Student: The target is a bacterial NIPSNAP domain-containing protein: MAFYELRKYKIRRGKMNDWLKLMEGEIIPFQVSRGMVITASFRGENDDSVYIWMRRFNSEKERERLYKAVYEHPQWVNEIAPRVGKLIHREKIEVQRVIPTKKSTTQ

The starting binder is a nanobody: EVQLVESGGGLVQPGGSLTLSCAASGSINSTYIMAWYRQAPGKKRELVAEILGSKVLNYMDSVKGRFTISRDNAKNSVYLQMNSLRAEDTAVYYCAAFSPSITGNNHAHWGQGTLVTVSS

A model of the two together, with the target as the first chain:
Amino acid sequence: MAFYELRKYKIRRGKMNDWLKLMEGEIIPFQVSRGMVITASFRGENDDSVYIWMRRFNSEKERERLYKAVYEHPQWVNEIAPRVGKLIHREKIEVQRVIPTKKSTTQ
Amino acid sequence: EVQLVESGGGLVQPGGSLTLSCAASGSINSTYIMAWYRQAPGKKRELVAEILGSKVLNYMDSVKGRFTISRDNAKNSVYLQMNSLRAEDTAVYYCAAFSPSITGNNHAHWGQGTLVTVSS
Repeated sequence: MAFYELRKYKIRRGKMNDWLKLMEGEIIPFQVSRGMVITASFRGENDDSVYIWMRRFNSEKERERLYKAVYEHPQWVNEIAPRVGKLIHREKIEVQRVIPTKKSTTQ
Repeated sequence: EVQLVESGGGLVQPGGSLTLSCAASGSINSTYIMAWYRQAPGKKRELVAEILGSKVLNYMDSVKGRFTISRDNAKNSVYLQMNSLRAEDTAVYYCAAFSPSITGNNHAHWGQGTLVTVSS
């Protein structure tokens, strides 16, 4: 059964523009190139610490496979992961798994 | 299911050294980011160092050159070598593990902490 991860990050003070450059210029293209489906990317309207994004998976087995393809890849381990920790509060990441309702425009 | 147990805290004089250890059990593998945090009385918990697999990712500025994080993947253990200790390093030190495979609110796992006191 398909599901989404709703992911909320807290961005370090003064780092939102740097985060968006990394996220949109490198992270999202990389994850998409490995087969991930990124369906949403948002920043807080009046709170410069809030970043929210969503990924879709067809099954838990697909999520596990795609997580390995991304997070075990040398590009992630050696180049991306060190930069992420400088920009976000890793300890404040929140993730909620959700499924679409019948009439959701996102299926 | 993930359990983290810190050890190695204690009382030490300024300029001294300590090694903190964190034994991890459960479903931890090399894709987890392991980290040390610390919390001094009346202050917020702050990141000290983090490591992914064998790759050190970050140190807080005030500990660079004095502290070294390392990881023994065979023993599922992470270490913090603390040299040239100062009074401001006094805190409870926490081991943390961050899962890339998140279900609900299971992203972060924390140990119970180990007290380090640096006192003349």

How does it sit, numbering each chain sequentially?

Tutor: All structures and outcomes here are computed, with nothing measured experimentally. The binder's Glu50 forms a salt bridge with target Arg90, which binder Ile33, Phe98 and His107 also contact. Framework Tyr37 and Trp110 meet target Glu91. CDR2 lies against a helical stretch around target Val77 and Pro82, while CDR3 reaches target Tyr67, Tyr71 and Val95. This design is our parent, the best so far.

Student: The first mutant swaps Glu50 to Arg, Leu57 to Phe, Ser101 to Thr and Ile102 to Leu. Besides the bridge, that involves Leu57 against target Ala81 and Pro82, Ser101 grazing target Arg63 and Tyr67, and Ile102 on target Val95.

Tutor: The modelled interface deteriorates sharply, with no reliable placement. Arg50 probably repels target Arg90, though the other swaps may contribute.

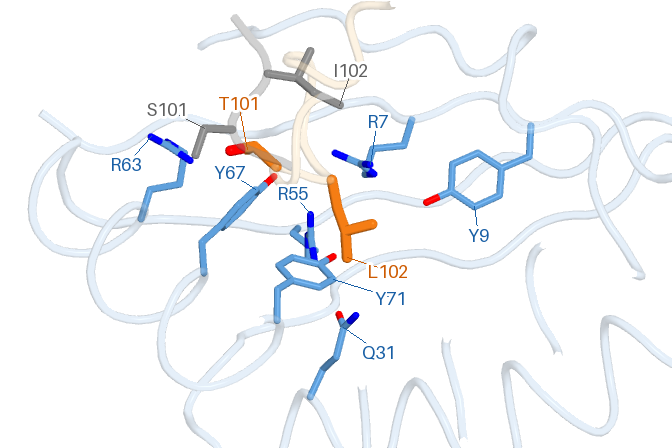
Ile102 to Leu and Ser101 to Thr overlaid on the parent's pose near target Arg63 and Tyr67, with old side chains gray, new ones orange and target residues blue. Dashes in these pictures mark polar contacts in a single prediction; the discussion ignores those that don't recur across predictions.

Student: What about Phe98 to His and Pro100 to Thr? Phe98 rests on target Arg90 and Glu91, Pro100 on target Tyr67 and Tyr71.

Tutor: They are predicted to be tolerated, without gain, so the parent stays. Both replacements keep those partners, suggesting some latitude, although binder Ile102 leaves target Val95 and binder His107 loses its hydrogen bond to target Arg90's backbone.

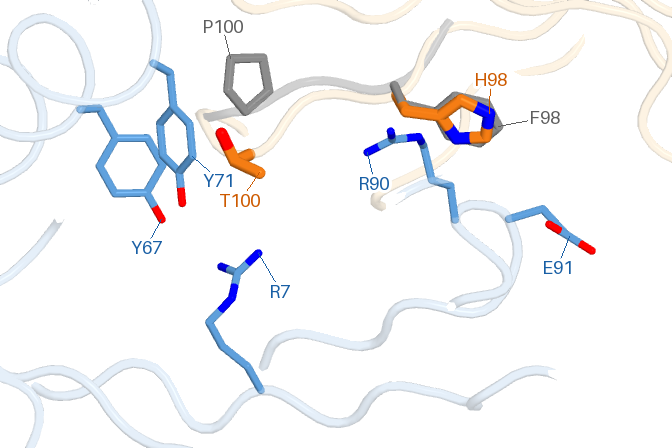
Pro100 to Thr and Phe98 to His, with target Tyr67, Tyr71, Arg90 and Glu91.

Student: And Ile33 to Trp, beside target Arg90, with Lys55 to Leu, against target Val77 and Asn78?

Tutor: The predicted effect is strongly negative, leaving no trustworthy pose. Tryptophan may be too bulky beside the arginine.

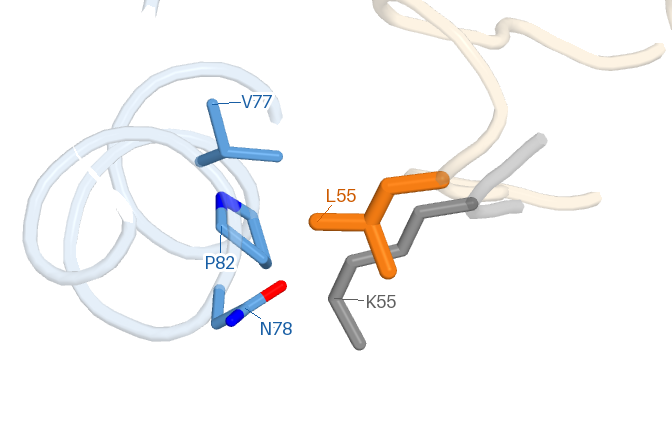
Lys55 to Leu, with target Val77, Asn78 and Pro82.

Student: Suppose Lys55 to Leu comes with Asn58 to Asp, Phe98 to Lys and Thr103 to Trp. Asn58 touches target Lys86, and Thr103 skims target Arg97.

Tutor: That is predicted to be very damaging, and the nanobody's position becomes uncertain. Lys98 could put unwelcome positive charge near target Arg90, but no swap is isolated.

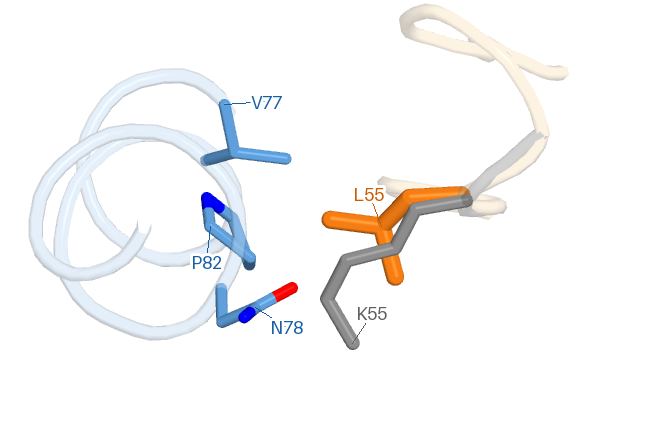
Lys55 to Leu overlaid on the parent's pose, near target Val77 and Asn78.

Student: Ile33 to Leu and Glu50 to Asp alter two partners of target Arg90. What happens?

Tutor: The modelled interaction gets weaker. Leu33 still lies against the arginine, but Asp50 hardly reaches it. Aspartate keeps the charge yet seems too short for the bridge.

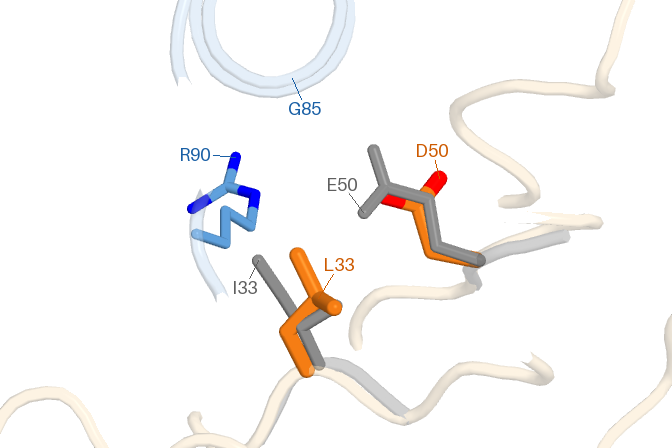
Ile33 to Leu and Glu50 to Asp, with target Gly85 and Arg90.

Student: How about Glu50 to Lys, Leu52 to Ile, Phe98 to Leu and Ile102 to Leu? The originals cover target Arg90, Val77, Glu91 and Val95.

Tutor: The modelled interface deteriorates badly, and no convincing arrangement emerges. Reversing the charge facing target Arg90 is the likeliest cause.

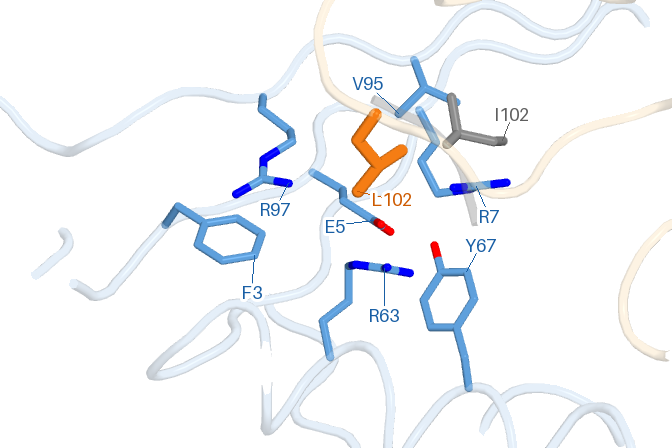
Ile102 to Leu.Student: I skipped a mutant that comes before that one: Lys55 to Thr with Ile102 to Leu. The originals touch target Val77, Asn78 and Val95.

Tutor: The predicted effect is neutral, so the parent stays. Thr55 keeps target Val77 and Leu102 keeps target Val95, though binder His107 loses target Arg90 and Ile93. Neither original side chain appears essential, which also makes Leu102 an unlikely culprit in the Glu50 to Lys mutant.

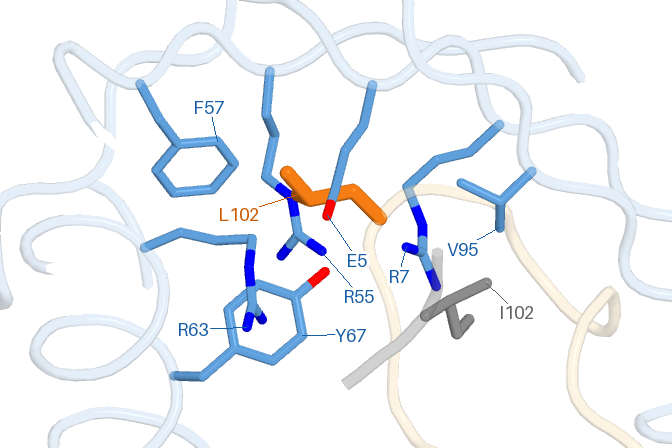
Ile102 to Leu in the Glu50 to Lys mutant, overlaid on the parent's pose near target Arg63, Tyr67 and Val95.

Student: Next come Ile33 to Lys, Leu57 to Phe, Pro100 to Glu and Asn105 to Ser. Asn105 has no steady partner; the others touch target Arg90, Ala81, Pro82, Tyr67 and Tyr71.

Tutor: The predicted effect is heavily negative, without a dependable pose. Lys33 may repel target Arg90, and burying Glu100 against the tyrosines could be costly.

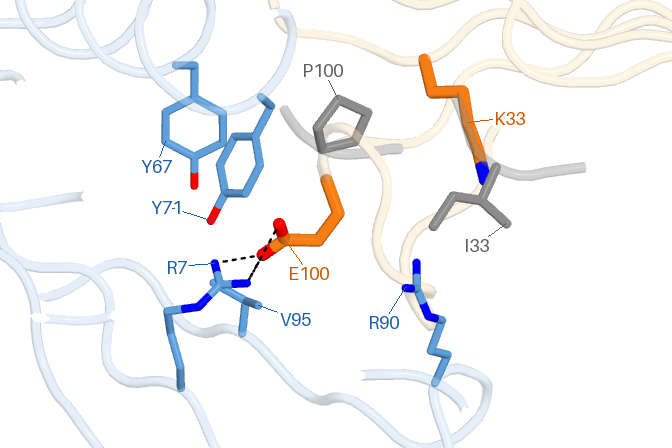
Pro100 to Glu and Ile33 to Lys, with target Tyr67, Tyr71 and Arg90.

Student: What of Leu52 to Asp and Leu57 to Phe, where the leucines cover target Val77, Ala81 and Pro82?

Tutor: The modelled interaction weakens and the nanobody shifts. Asp52 only brushes target Val77 and Pro82, and Phe57 grazes target Lys86. Binder Val56 picks up target Pro82, while Ile102 leaves target Val95. This nonpolar patch probably suits leucines better than charge or a ring.

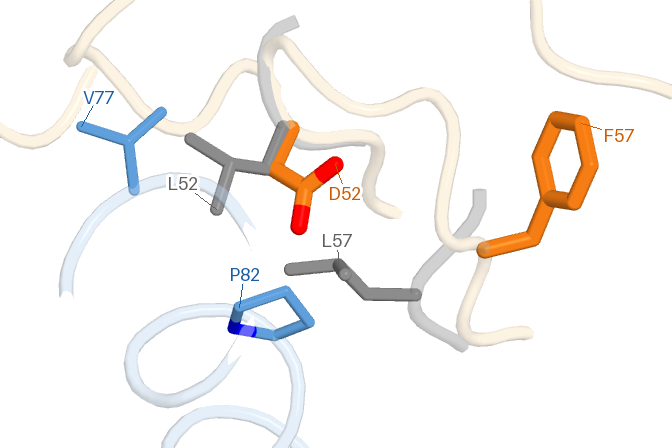
Leu57 to Phe and Leu52 to Asp near target Val77 and Pro82, with the parent overlaid on the new pose.

Student: And Ile33 to Phe, Glu50 to Asp, Lys55 to Ser and Asn58 to Gly? The originals meet target Arg90, Val77, Asn78 and Lys86.

Tutor: They are predicted to be severely damaging, with placement unresolved. A shortened acid and a bulkier neighbour plausibly disrupt the site around target Arg90.

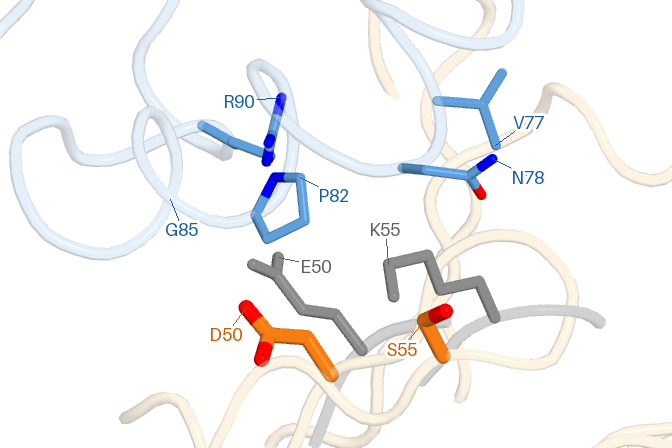
Lys55 to Ser and Glu50 to Asp, with target Val77, Asn78 and Arg90.

Student: Consider Leu52 to Glu, Leu57 to Thr, Phe98 to Leu and Ser101 to Met. The originals touch the target's Val77 patch, Arg90, Glu91 and, faintly, Arg63 and Tyr67.

Tutor: The modelled interaction gets much weaker, and no clear pose remains. Making both leucines polar may sacrifice hydrophobic packing.

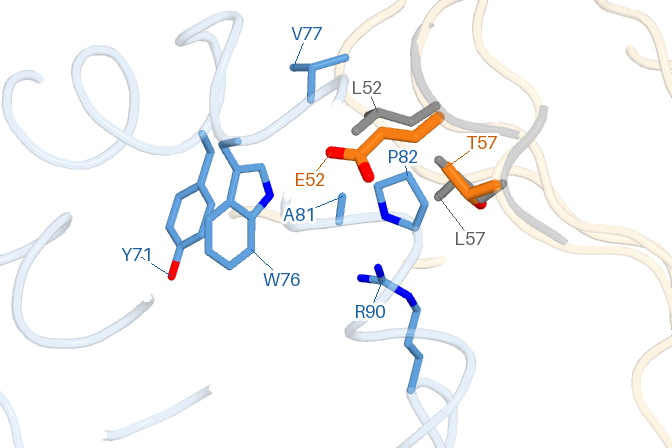
Leu52 to Glu and Leu57 to Thr, with target Val77, Ala81 and Pro82.

Student: What about Thr31 to Ile and Ile102 to Lys, at contacts with target Glu72 and Val95?

Tutor: The modelled interface improves, making this the parent. Ile31 touches target Tyr67, Tyr71 and Glu72, and Lys102 makes a backbone hydrogen bond with target Arg97. Binder Ser30 gains a hydrogen bond to target Glu72, while His107 loses its own to target Arg90. Either the extra packing or the new bonds could explain the gain.

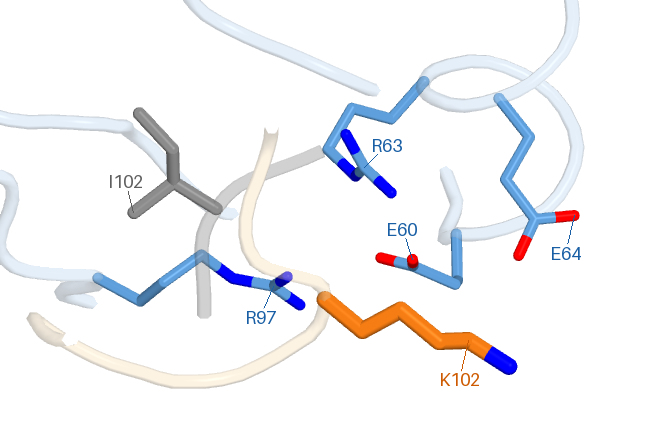
Ile102 to Lys near target Arg63, Glu64 and Arg97, with the earlier parent overlaid on the new pose.

Student: Then Ile33 to Glu, against target Arg90, and Gly104 to Ala, just brushing target Val95 and Arg97?

Tutor: The modelled interface holds level, so neither is kept. Glu33 forms a salt bridge with target Arg90, Ala104 meets target Gln96, and binder Tyr32 takes over target Tyr71 and Glu72 from Ile31. Those Ile31 losses and Ser30's lost bond may offset the gains.

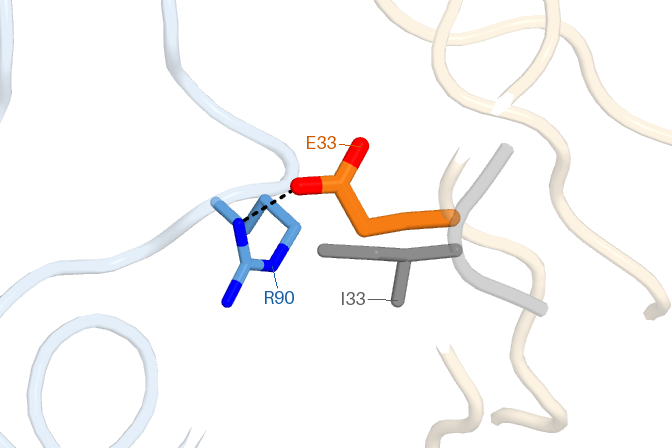
Ile33 to Glu, with target Arg90.

Student: How do Glu50 to Tyr, Leu52 to Met, Leu57 to Trp and Ser101 to Glu fare? These involve the bridge, the nonpolar patch and a faint touch on target Arg63.

Tutor: The predicted effect is strongly negative, with no credible placement. Tyrosine cannot preserve the salt bridge, and tryptophan may crowd the helix.

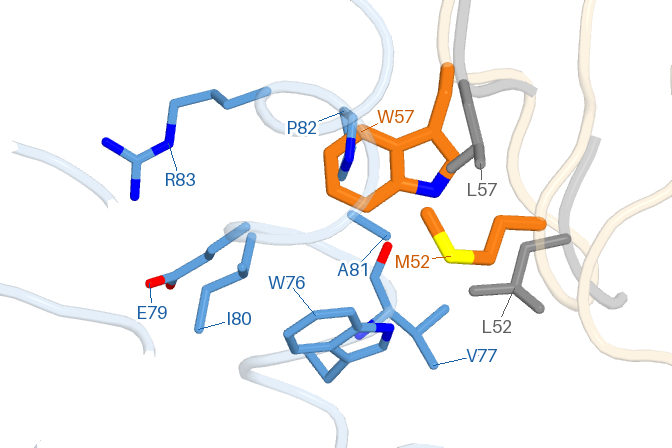
Leu57 to Trp and Leu52 to Met overlaid on the parent's pose, near target Val77, Ala81 and Pro82.

Student: And Lys102 to Ile with Thr103 to Asp? Lys102 bonds to target Arg97, which Thr103 grazes.

Tutor: They are predicted to be tolerated, but are not carried forward. Ile102 regains target Val95, and Asp103 finds no lasting partner. One contact apparently substitutes for another.

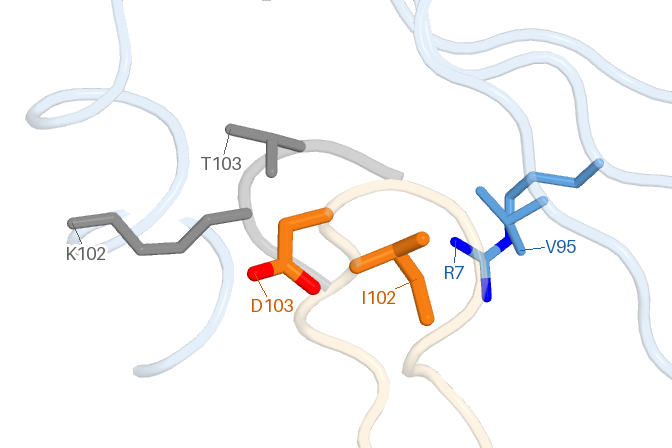
Lys102 to Ile and Thr103 to Asp near target Arg7 and Val95, with the parent overlaid on the new pose.

Student: What about Pro100 to Leu, Ser101 to Phe, His107 to Phe and Ala108 to Ile? Pro100 rests on target Tyr67, Ser101 and His107 skim target Arg63 and Ile93, and Ala108 lacks a steady contact.

Tutor: The set is predicted to be highly advantageous and becomes the parent. Leu100 covers target Tyr67 and Tyr71. Phe101 lies against target Glu64, Tyr67 and Lys68, with a backbone hydrogen bond to target Arg63. Phe107 meets target Ile93, and Ile108 target Glu91. Binder Tyr32 engages target Tyr71, while Ser30 and Ile31 lose contacts. Larger hydrophobic side chains probably fill loosely packed space, though none earns individual credit.

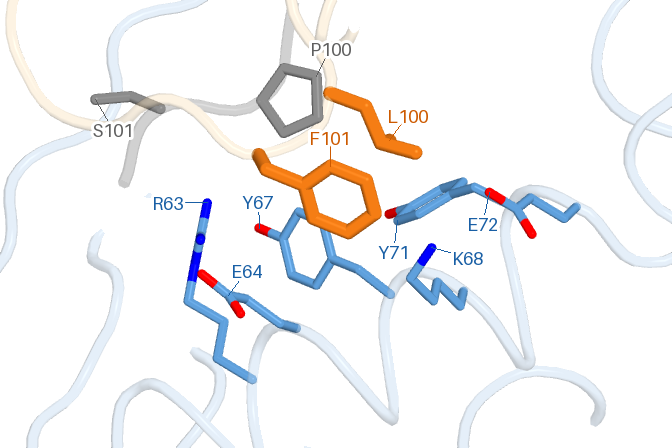
Ser101 to Phe and Pro100 to Leu near target Glu64, Tyr67, Lys68 and Tyr71, with the earlier parent overlaid on the new pose.

Student: Which design is best overall?

Tutor: That one, predicted to be far better than the start, carrying Ile31, Leu100, Phe101, Lys102, Phe107 and Ile108: EVQLVESGGGLVQPGGSLTLSCAASGSINSIYIMAWYRQAPGKKRELVAEILGSKVLNYMDSVKGRFTISRDNAKNSVYLQMNSLRAEDTAVYYCAAFSLFKTGNNFIHWGQGTLVTVSS

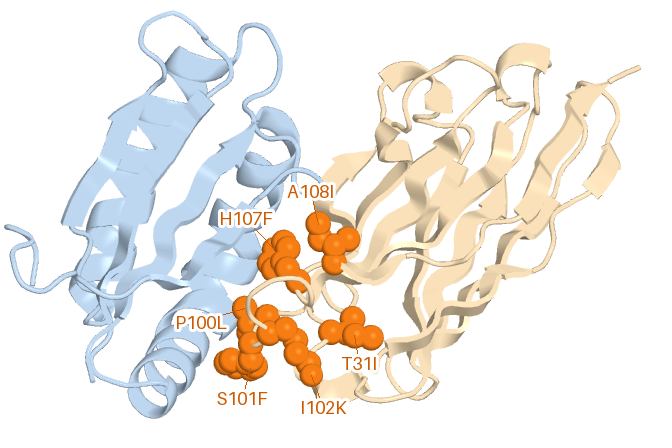
The final complex, target pale blue and binder pale orange, with changed side chains as orange spheres.

Student: So what does this target want?

Tutor: The predictions favor binder Glu50 bridging to target Arg90, flanked by Ile33 and Phe98, with Tyr37 and Trp110 at target Glu91. They favor leucines at binder positions 52 and 57 on the nonpolar helical patch, Tyr32 against target Tyr71, and substantial hydrophobic side chains at 100, 101, 107 and 108 as a group. Binder position 102 is more permissive. They argue against shortening or replacing Glu50, positive charge or extra bulk near target Arg90, and polar or aromatic replacements for the two leucines, although each warning rests on swaps made in combination.